# Mutating a minibinder against UPF0225 protein ARTSIC4J27_4528

The surface covered by this binder consisted mainly of β-strands and the C-terminal tail of the bacterial UPF0225 protein ARTSIC4J27_4528, where hydrophobic side chains lie among charged ones. The binder was a helical miniprotein of 73 residues.

Target sequence: MVEDTESRNCMCLSGEQYRMCCGRFHSGSAEAATAEQLMRSRYSAFVLLDESYLLRTWHPSEAPKHLDLDPGMEWRRLDIVSTGRGGPLDVQGTVEFKAYFRQGGDRGVLHEVSRFVREHGRWFYLDGKIMA

Starting binder: RLSLFQRLKRMSAEELIAEVERILSSPDAASEEQREVIQRAIRILRESDDEEERKKAEDALYAFAMKPSRYLQ

Folding the sequences together gives this model.
Amino acid sequence: MVEDTESRNCMCLSGEQYRMCCGRFHSGSAEAATAEQLMRSRYSAFVLLDESYLLRTWHPSEAPKHLDLDPGMEWRRLDIVSTGRGGPLDVQGTVEFKAYFRQGGDRGVLHEVSRFVREHGRWFYLDGKIMA
Amino acid sequence: RLSLFQRLKRMSAEELIAEVERILSSPDAASEEQREVIQRAIRILRESDDEEERKKAEDALYAFAMKPSRYLQ
Repeated sequence: MVEDTESRNCMCLSGEQYRMCCGRFHSGSAEAATAEQLMRSRYSAFVLLDESYLLRTWHPSEAPKHLDLDPGMEWRRLDIVSTGRGGPLDVQGTVEFKAYFRQGGDRGVLHEVSRFVREHGRWFYLDGKIMA
Repeated sequence: RLSLFQRLKRMSAEELIAEVERILSSPDAASEEQREVIQRAIRILRESDDEEERKKAEDALYAFAMKPSRYLQ
């Protein structure tokens, strides 16, 4: 059906093709205009094991030197629960999401609020807080 | 063979709580806000008989305990 990553539906489940959605940010042909766009693009980067993208979109004050991305983690669904600020004219934003995964037959959910800041015209991820 | 998540899923509630409390004993493990959320999840797992509430609490504890392994520095 879909032959390659560029033509497939975007992993973030926006309803757009990857090429026209997160792929634009991964290739660098566009910059995320909102915190939600950045969050979705980072989710897709986790699915694709794109360490470079994750690190370059991490705010330098919080960025780890290395990531240990688990290729055995099957990301199944992303739900955006809410957002706070993070629009095209804001410099701070939050995105609350649920990301559902499976590993070895076990199912899990990551329910977090991620914080984002805009500096020099670019959105960066700061950190996430687990929700109960 | 088993990932961290798989190992956490196989723990009893008491074992999971103990693991999370060991992580929280480090002052750098979590912000005050995060500590409050995690402590509430621990109380739910100890005291609640509501299966949905307990499931959400477990998920929060799994996610918290996995967080260090997702980012190596």

All structures and binding outcomes here were predicted by computer, and none was measured.

Step 1. S3K, L72H and Q73V altered both ends of the binder. Ser3 had hydrogen-bonded to target Gln103, Leu72 had no regular partner, and Gln73 had grazed target Lys65 and His66. Predicted binding dropped sharply. No reliable complex emerged, so the loss could not be traced to one mutation.

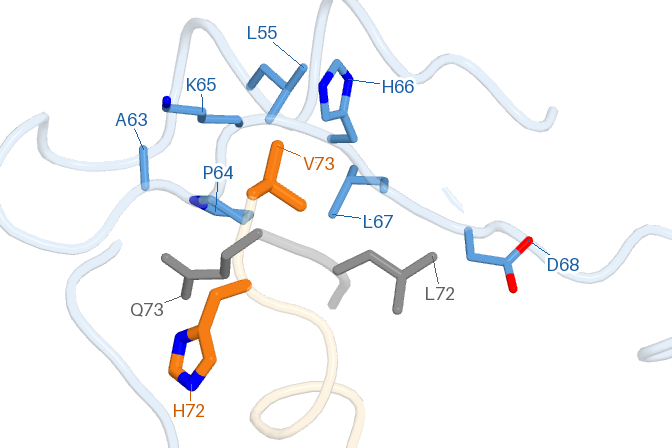
Q73V and L72H are overlaid on the earlier pose near target Lys65 and His66, with old side chains gray, new ones orange and target residues blue. Throughout, dashed lines are the polar contacts of just the one model drawn; the text counts only contacts that most of the models share.

Step 2. V37Y and Q73I replaced a helix 3 valine resting against target Met131 and Ala132, and the loosely held terminal glutamine. Grafting them onto the starting design greatly loosened its modelled grip. The binder could not be placed with confidence; tyrosine may have been too bulky for the valine's site.

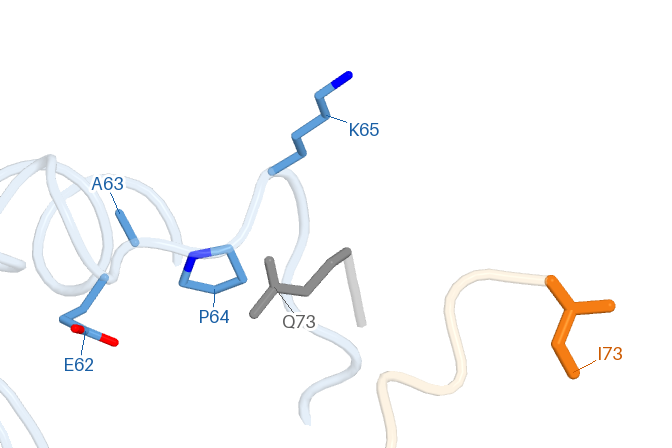
Q73I is overlaid on the earlier pose near target Pro64 and Lys65.

Step 3. Q73L alone changed that glutamine beside target Lys65 and His66. Bearing it, the binder was predicted to bind more strongly, and became the best design so far. Leu73 settled against target Phe46 and Phe97, its backbone hydrogen-bonding to target Ser114, while binder Lys9 gained a bond to the backbone of target Arg107. Burying leucine among aromatic rings probably anchored the tail.

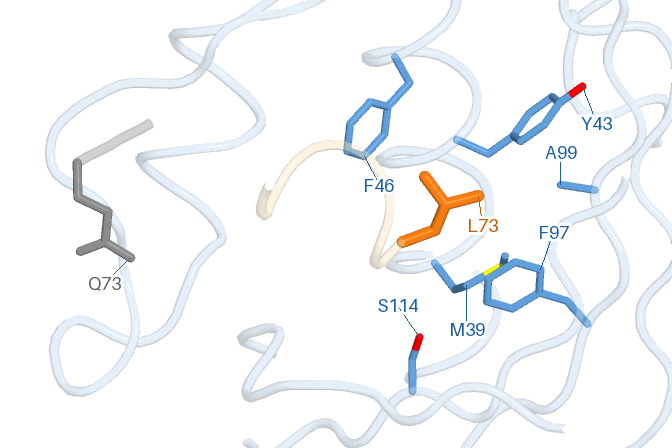
Q73L is shown in the new pose with target Phe46, Phe97 and Ser114.

Step 4. K9L, D59L and R70M removed three charges. Lys9 had contacted target Asp106 and Arg107, Asp59 had leaned on target Val109, and Arg70 had brushed target Leu67. The set was predicted to impair binding severely. Without a dependable structure, the cause remained open.

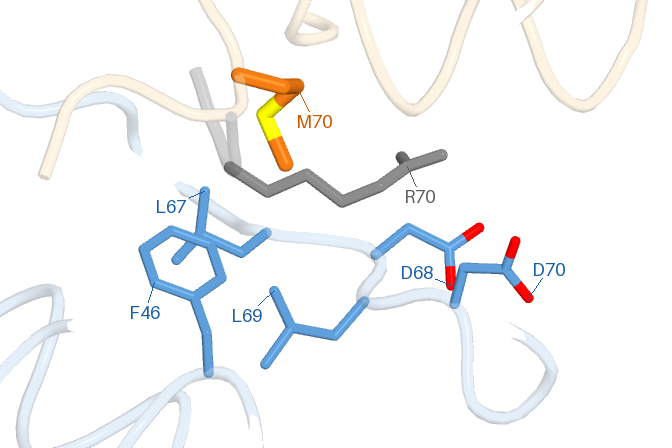
R70M is shown near target Phe46, Leu67 and Asp68.

Step 5. K9R, R10Q and L72K changed two helix 1 neighbours of target Asp106, and a leucine now lying against target Tyr125. Computed binding fell steeply. No convincing pose remained, perhaps partly because glutamine could not replace the salt bridge from binder Arg10 to that aspartate.

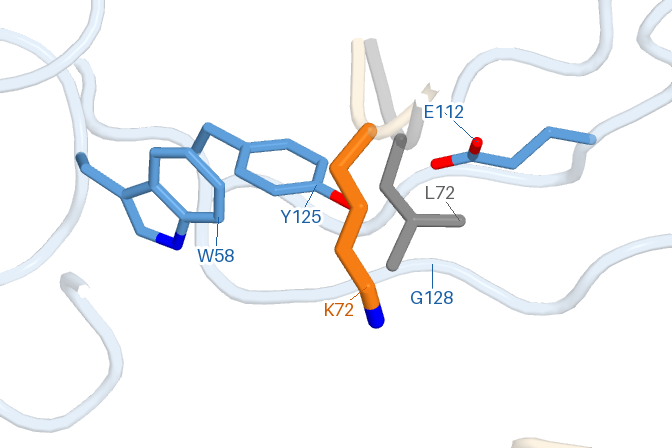
L72K is shown near target Glu112 and Tyr125.

Step 6. S69M and R70K lay in helix 4, where Ser69 had no lasting contact and Arg70 just reached target Leu67. Adding them to the best design so far loosened its predicted grip. Met69 skimmed target Asp68, and Lys70 lay against target Pro64 and Leu67. These contacts did not explain the decline.

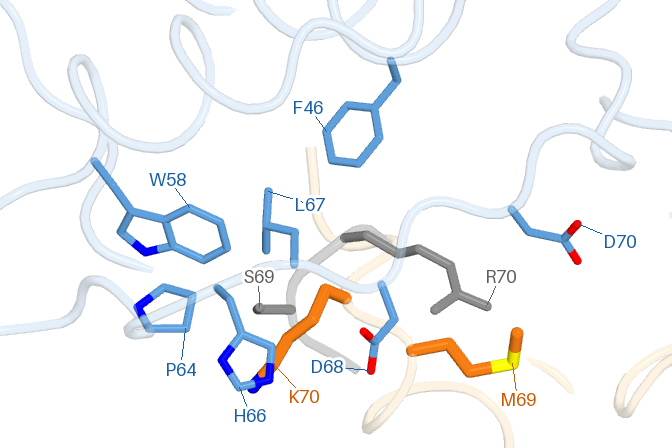
R70K and S69M are shown with target Pro64, Leu67 and Asp68.

Step 7. S3L, F5Q and L73W replaced the serine bonded to target Gln103, the ring spanning target Phe101 and Asp106 to Gly108, and the leucine against target Phe46 and Phe97. With these mutations, the binder was expected to bind far less strongly. Its position became uncertain, possibly because hydrophobic anchors at both ends had changed.

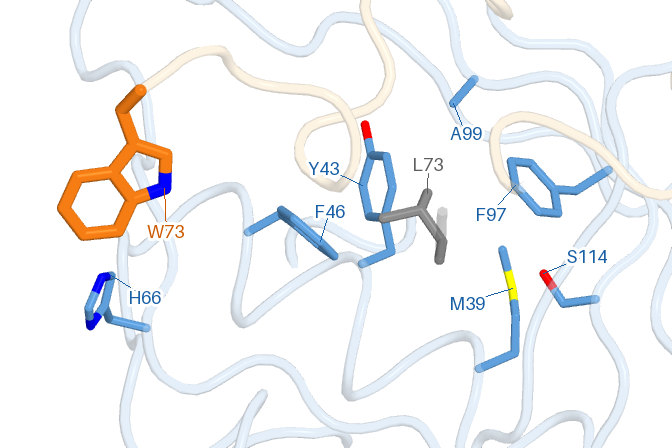
L73W is overlaid on the earlier pose near target Phe46 and Phe97.

Step 8. K9Q, R70K and L72N altered residues touching target Asp106 and Arg107, Leu67, and Tyr125, respectively. Together they greatly impaired modelled binding. No trustworthy complex formed, as with the earlier Lys9 replacements, which suggested that this lysine mattered, although it had never changed alone.

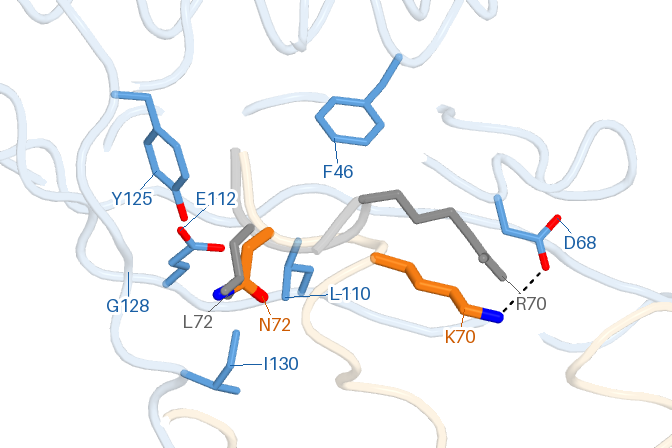
L72N and R70K are shown with target Asp68, Leu110 and Tyr125.

Step 9. D59I and Y71V put β-branched residues into helix 4, where Asp59 had met target Val109 and Tyr71 target Trp75. Predicted binding dropped heavily. The pose was unresolved; a lost aromatic ring or a less stable helix could have contributed.

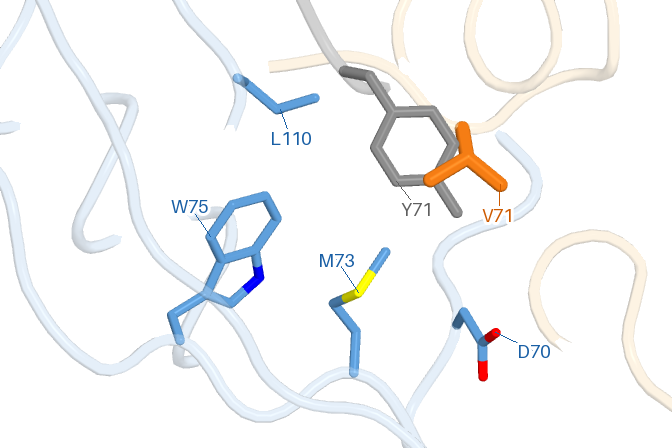
Y71V is overlaid on the earlier pose near target Met73 and Trp75.

Step 10. E33D shortened a helix 3 glutamate salt-bridged to target Lys129, and R70M replaced the arginine grazing target Leu67. Grafting on the pair improved the computed grip, and both were carried forward. Asp33 still touched that lysine without the salt bridge, while Met70 nestled against target Met73 and Trp75. Methionine plausibly suited this nonpolar patch, but neither mutation was tested alone.

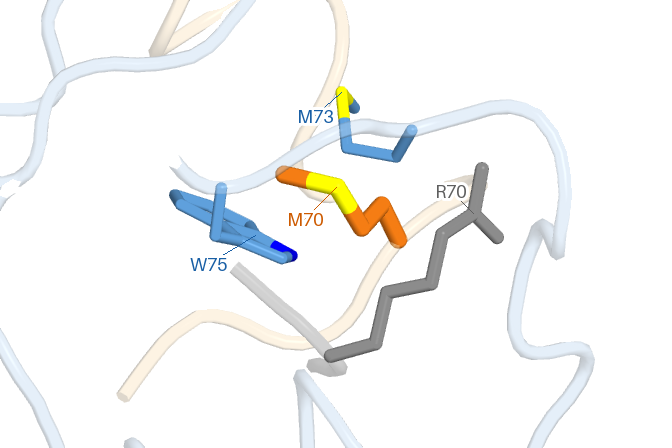
R70M is shown in the new pose with target Met73 and Trp75.

Step 11. E14D shortened a helix 2 residue with no persistent target contact. Bearing it, the binder bound with about the same predicted strength, and the mutation was not kept. Asp14 likewise stayed clear of the target, which probably explained the indifference.

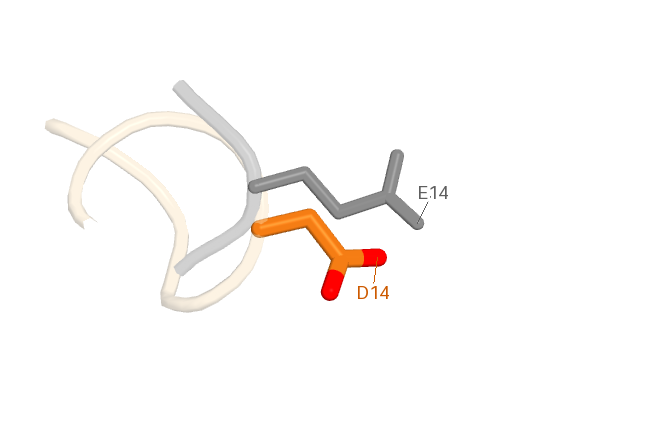
E14D is shown with no target residue close enough to draw.

Step 12. Q34Y and L73F introduced two rings. Gln34 had contacted target Lys129 and Ile130, and Leu73 now sat among target Met39, Tyr43, Phe46 and Phe97. The pair was predicted to impair binding greatly. Tyr34 preserved the glutamine's contacts and Phe73 additionally reached target Arg42, Trp75 and Leu110, but binder Lys9 lost its hydrogen bond and binder Val37 left target Ala132. The extra bulk may have unsettled the wider interface.

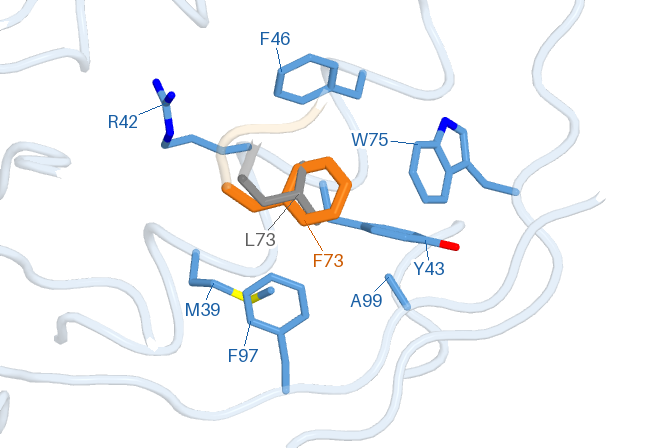
L73F is shown among target Tyr43, Phe46, Trp75 and Phe97.

Step 13. R10F, F64N and L73K replaced the arginine paired with target Asp106, a phenylalanine brushing target Ile130, and the leucine in the target's aromatic pocket. Modelled binding fell a long way. The binder adopted a different pose, with Phe10 against target Phe101 and Asp106, and neither Asn64 nor Lys73 steadily engaged. Losing the salt bridge and charging the tail's anchor may both have hurt.

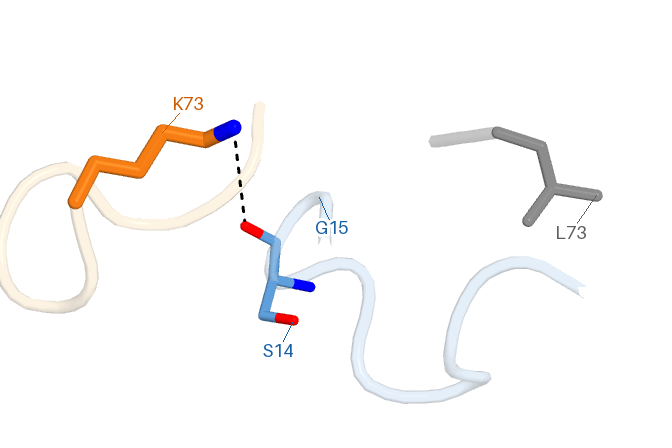
L73K is shown in the new pose near target Ser14 and Gly15.

Step 14. F5L, Q6E and A60T changed the ring against target Phe101, a glutamine lightly touching target Gln103, Gly104 and Asp106, and an alanine against target Ala132. Adding them to the best design so far markedly loosened its expected grip. No reliable arrangement emerged. Reduced packing, repulsion from target Asp106 and crowding by threonine were all possible causes.

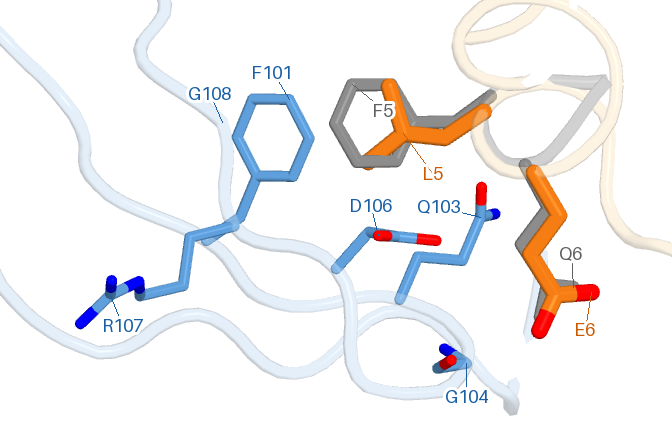
F5L and Q6E are shown with target Phe101, Gln103 and Asp106.

Step 15. M66I, L72H and L73Q came together. Met66 had touched target Phe101, Leu72 now lay on target Leu110 and Ile130, and Leu73 occupied the aromatic pocket. Bearing all three, the binder was predicted to bind more strongly, and they were kept. Ile66 retained the methionine's partner, while His72 met target His66 and Gln73 formed a backbone hydrogen bond with target Asp68. Binder Lys67 gained a salt bridge to target Glu112 and contact with target Ile130. These gains may have outweighed leaving the pocket, though no single mutation could be credited.

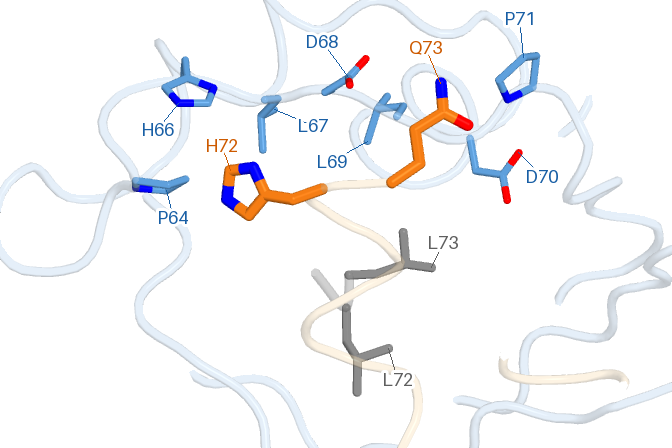
L73Q and L72H are shown in the new pose with target His66, Asp68 and Asp70.

Step 16. F5W enlarged the helix 1 ring lying across target Phe101 and Asp106 to Gly108. It was predicted to impair binding severely. Trp5 added contact with target Gln103 and a bond to the backbone of target Asp106, but binder Ser3 and Val37 lost packing and binder Lys9 its hydrogen bond. The indole probably displaced other parts of the binder.

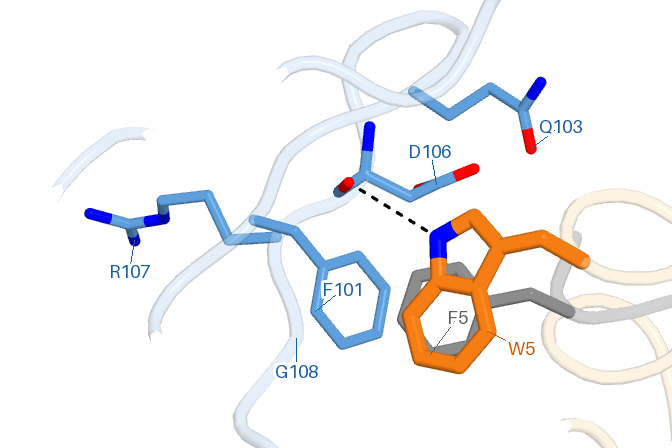
F5W is shown with target Phe101, Gln103, Asp106 and Arg107.

Step 17. F5N, Y71K and Q73K replaced that same phenylalanine, a tyrosine now against target Phe46, Trp58 and Leu67, and the glutamine bonded to target Asp68. Computed binding dropped drastically. No credible pose survived, plausibly because two aromatic anchors had given way to polar side chains.

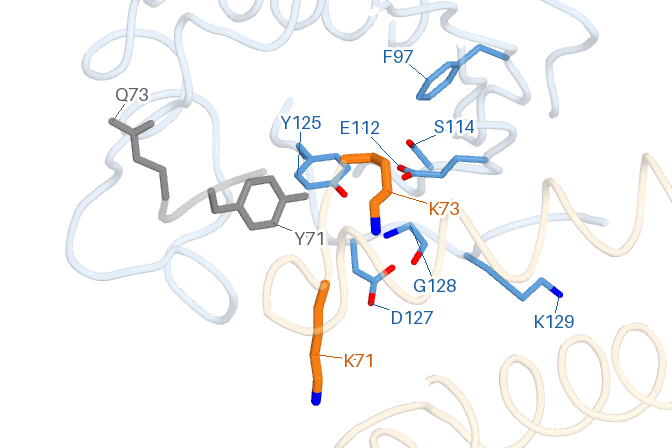
Y71K and Q73K are overlaid on the earlier pose near target Phe97, Glu112 and Tyr125.

The best design overall came from step 15 and was predicted to bind far better than the start. It carried E33D, M66I, R70M and L72H, with position 73 back at glutamine.

Final binder: RLSLFQRLKRMSAEELIAEVERILSSPDAASEDQREVIQRAIRILRESDDEEERKKAEDALYAFAIKPSMYHQ

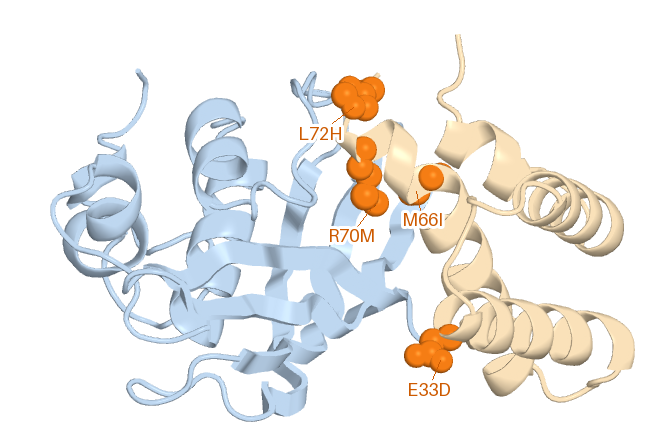
The final complex is shown with the target pale blue, the binder pale orange and side chains differing from the start as orange spheres.

The predictions favored a binder whose first helix fitted closely against target Phe101 to Gly108. Phenylalanine at binder position 5 had the clearest support, since tryptophan alone was very costly. Around it, Ser3 and Gln6 supplied hydrogen bonds, and the basic Lys9 and Arg10 met target Asp106, although these were changed only in combinations. Binder Gln34, Val37 and the small Ala60 and Ala63 covered the target's C-terminal stretch, while Lys67 paired with target Glu112.

Helix 4 was favored with nonpolar or aromatic side chains: Ile66 on target Phe101, Met70 on target Met73 and Trp75, and Tyr71 on target Phe46, Trp58 and Leu67. The binder's tail had two workable arrangements, with Leu73 in the aromatic pocket or with His72 and Gln73 along the target loop around Asp68. The predictions argued against replacing Phe5, and against combinations that altered Lys9 or Arg10, removed the Tyr71 ring or enlarged closely packed residues. Extra local contacts did not guarantee better predicted binding.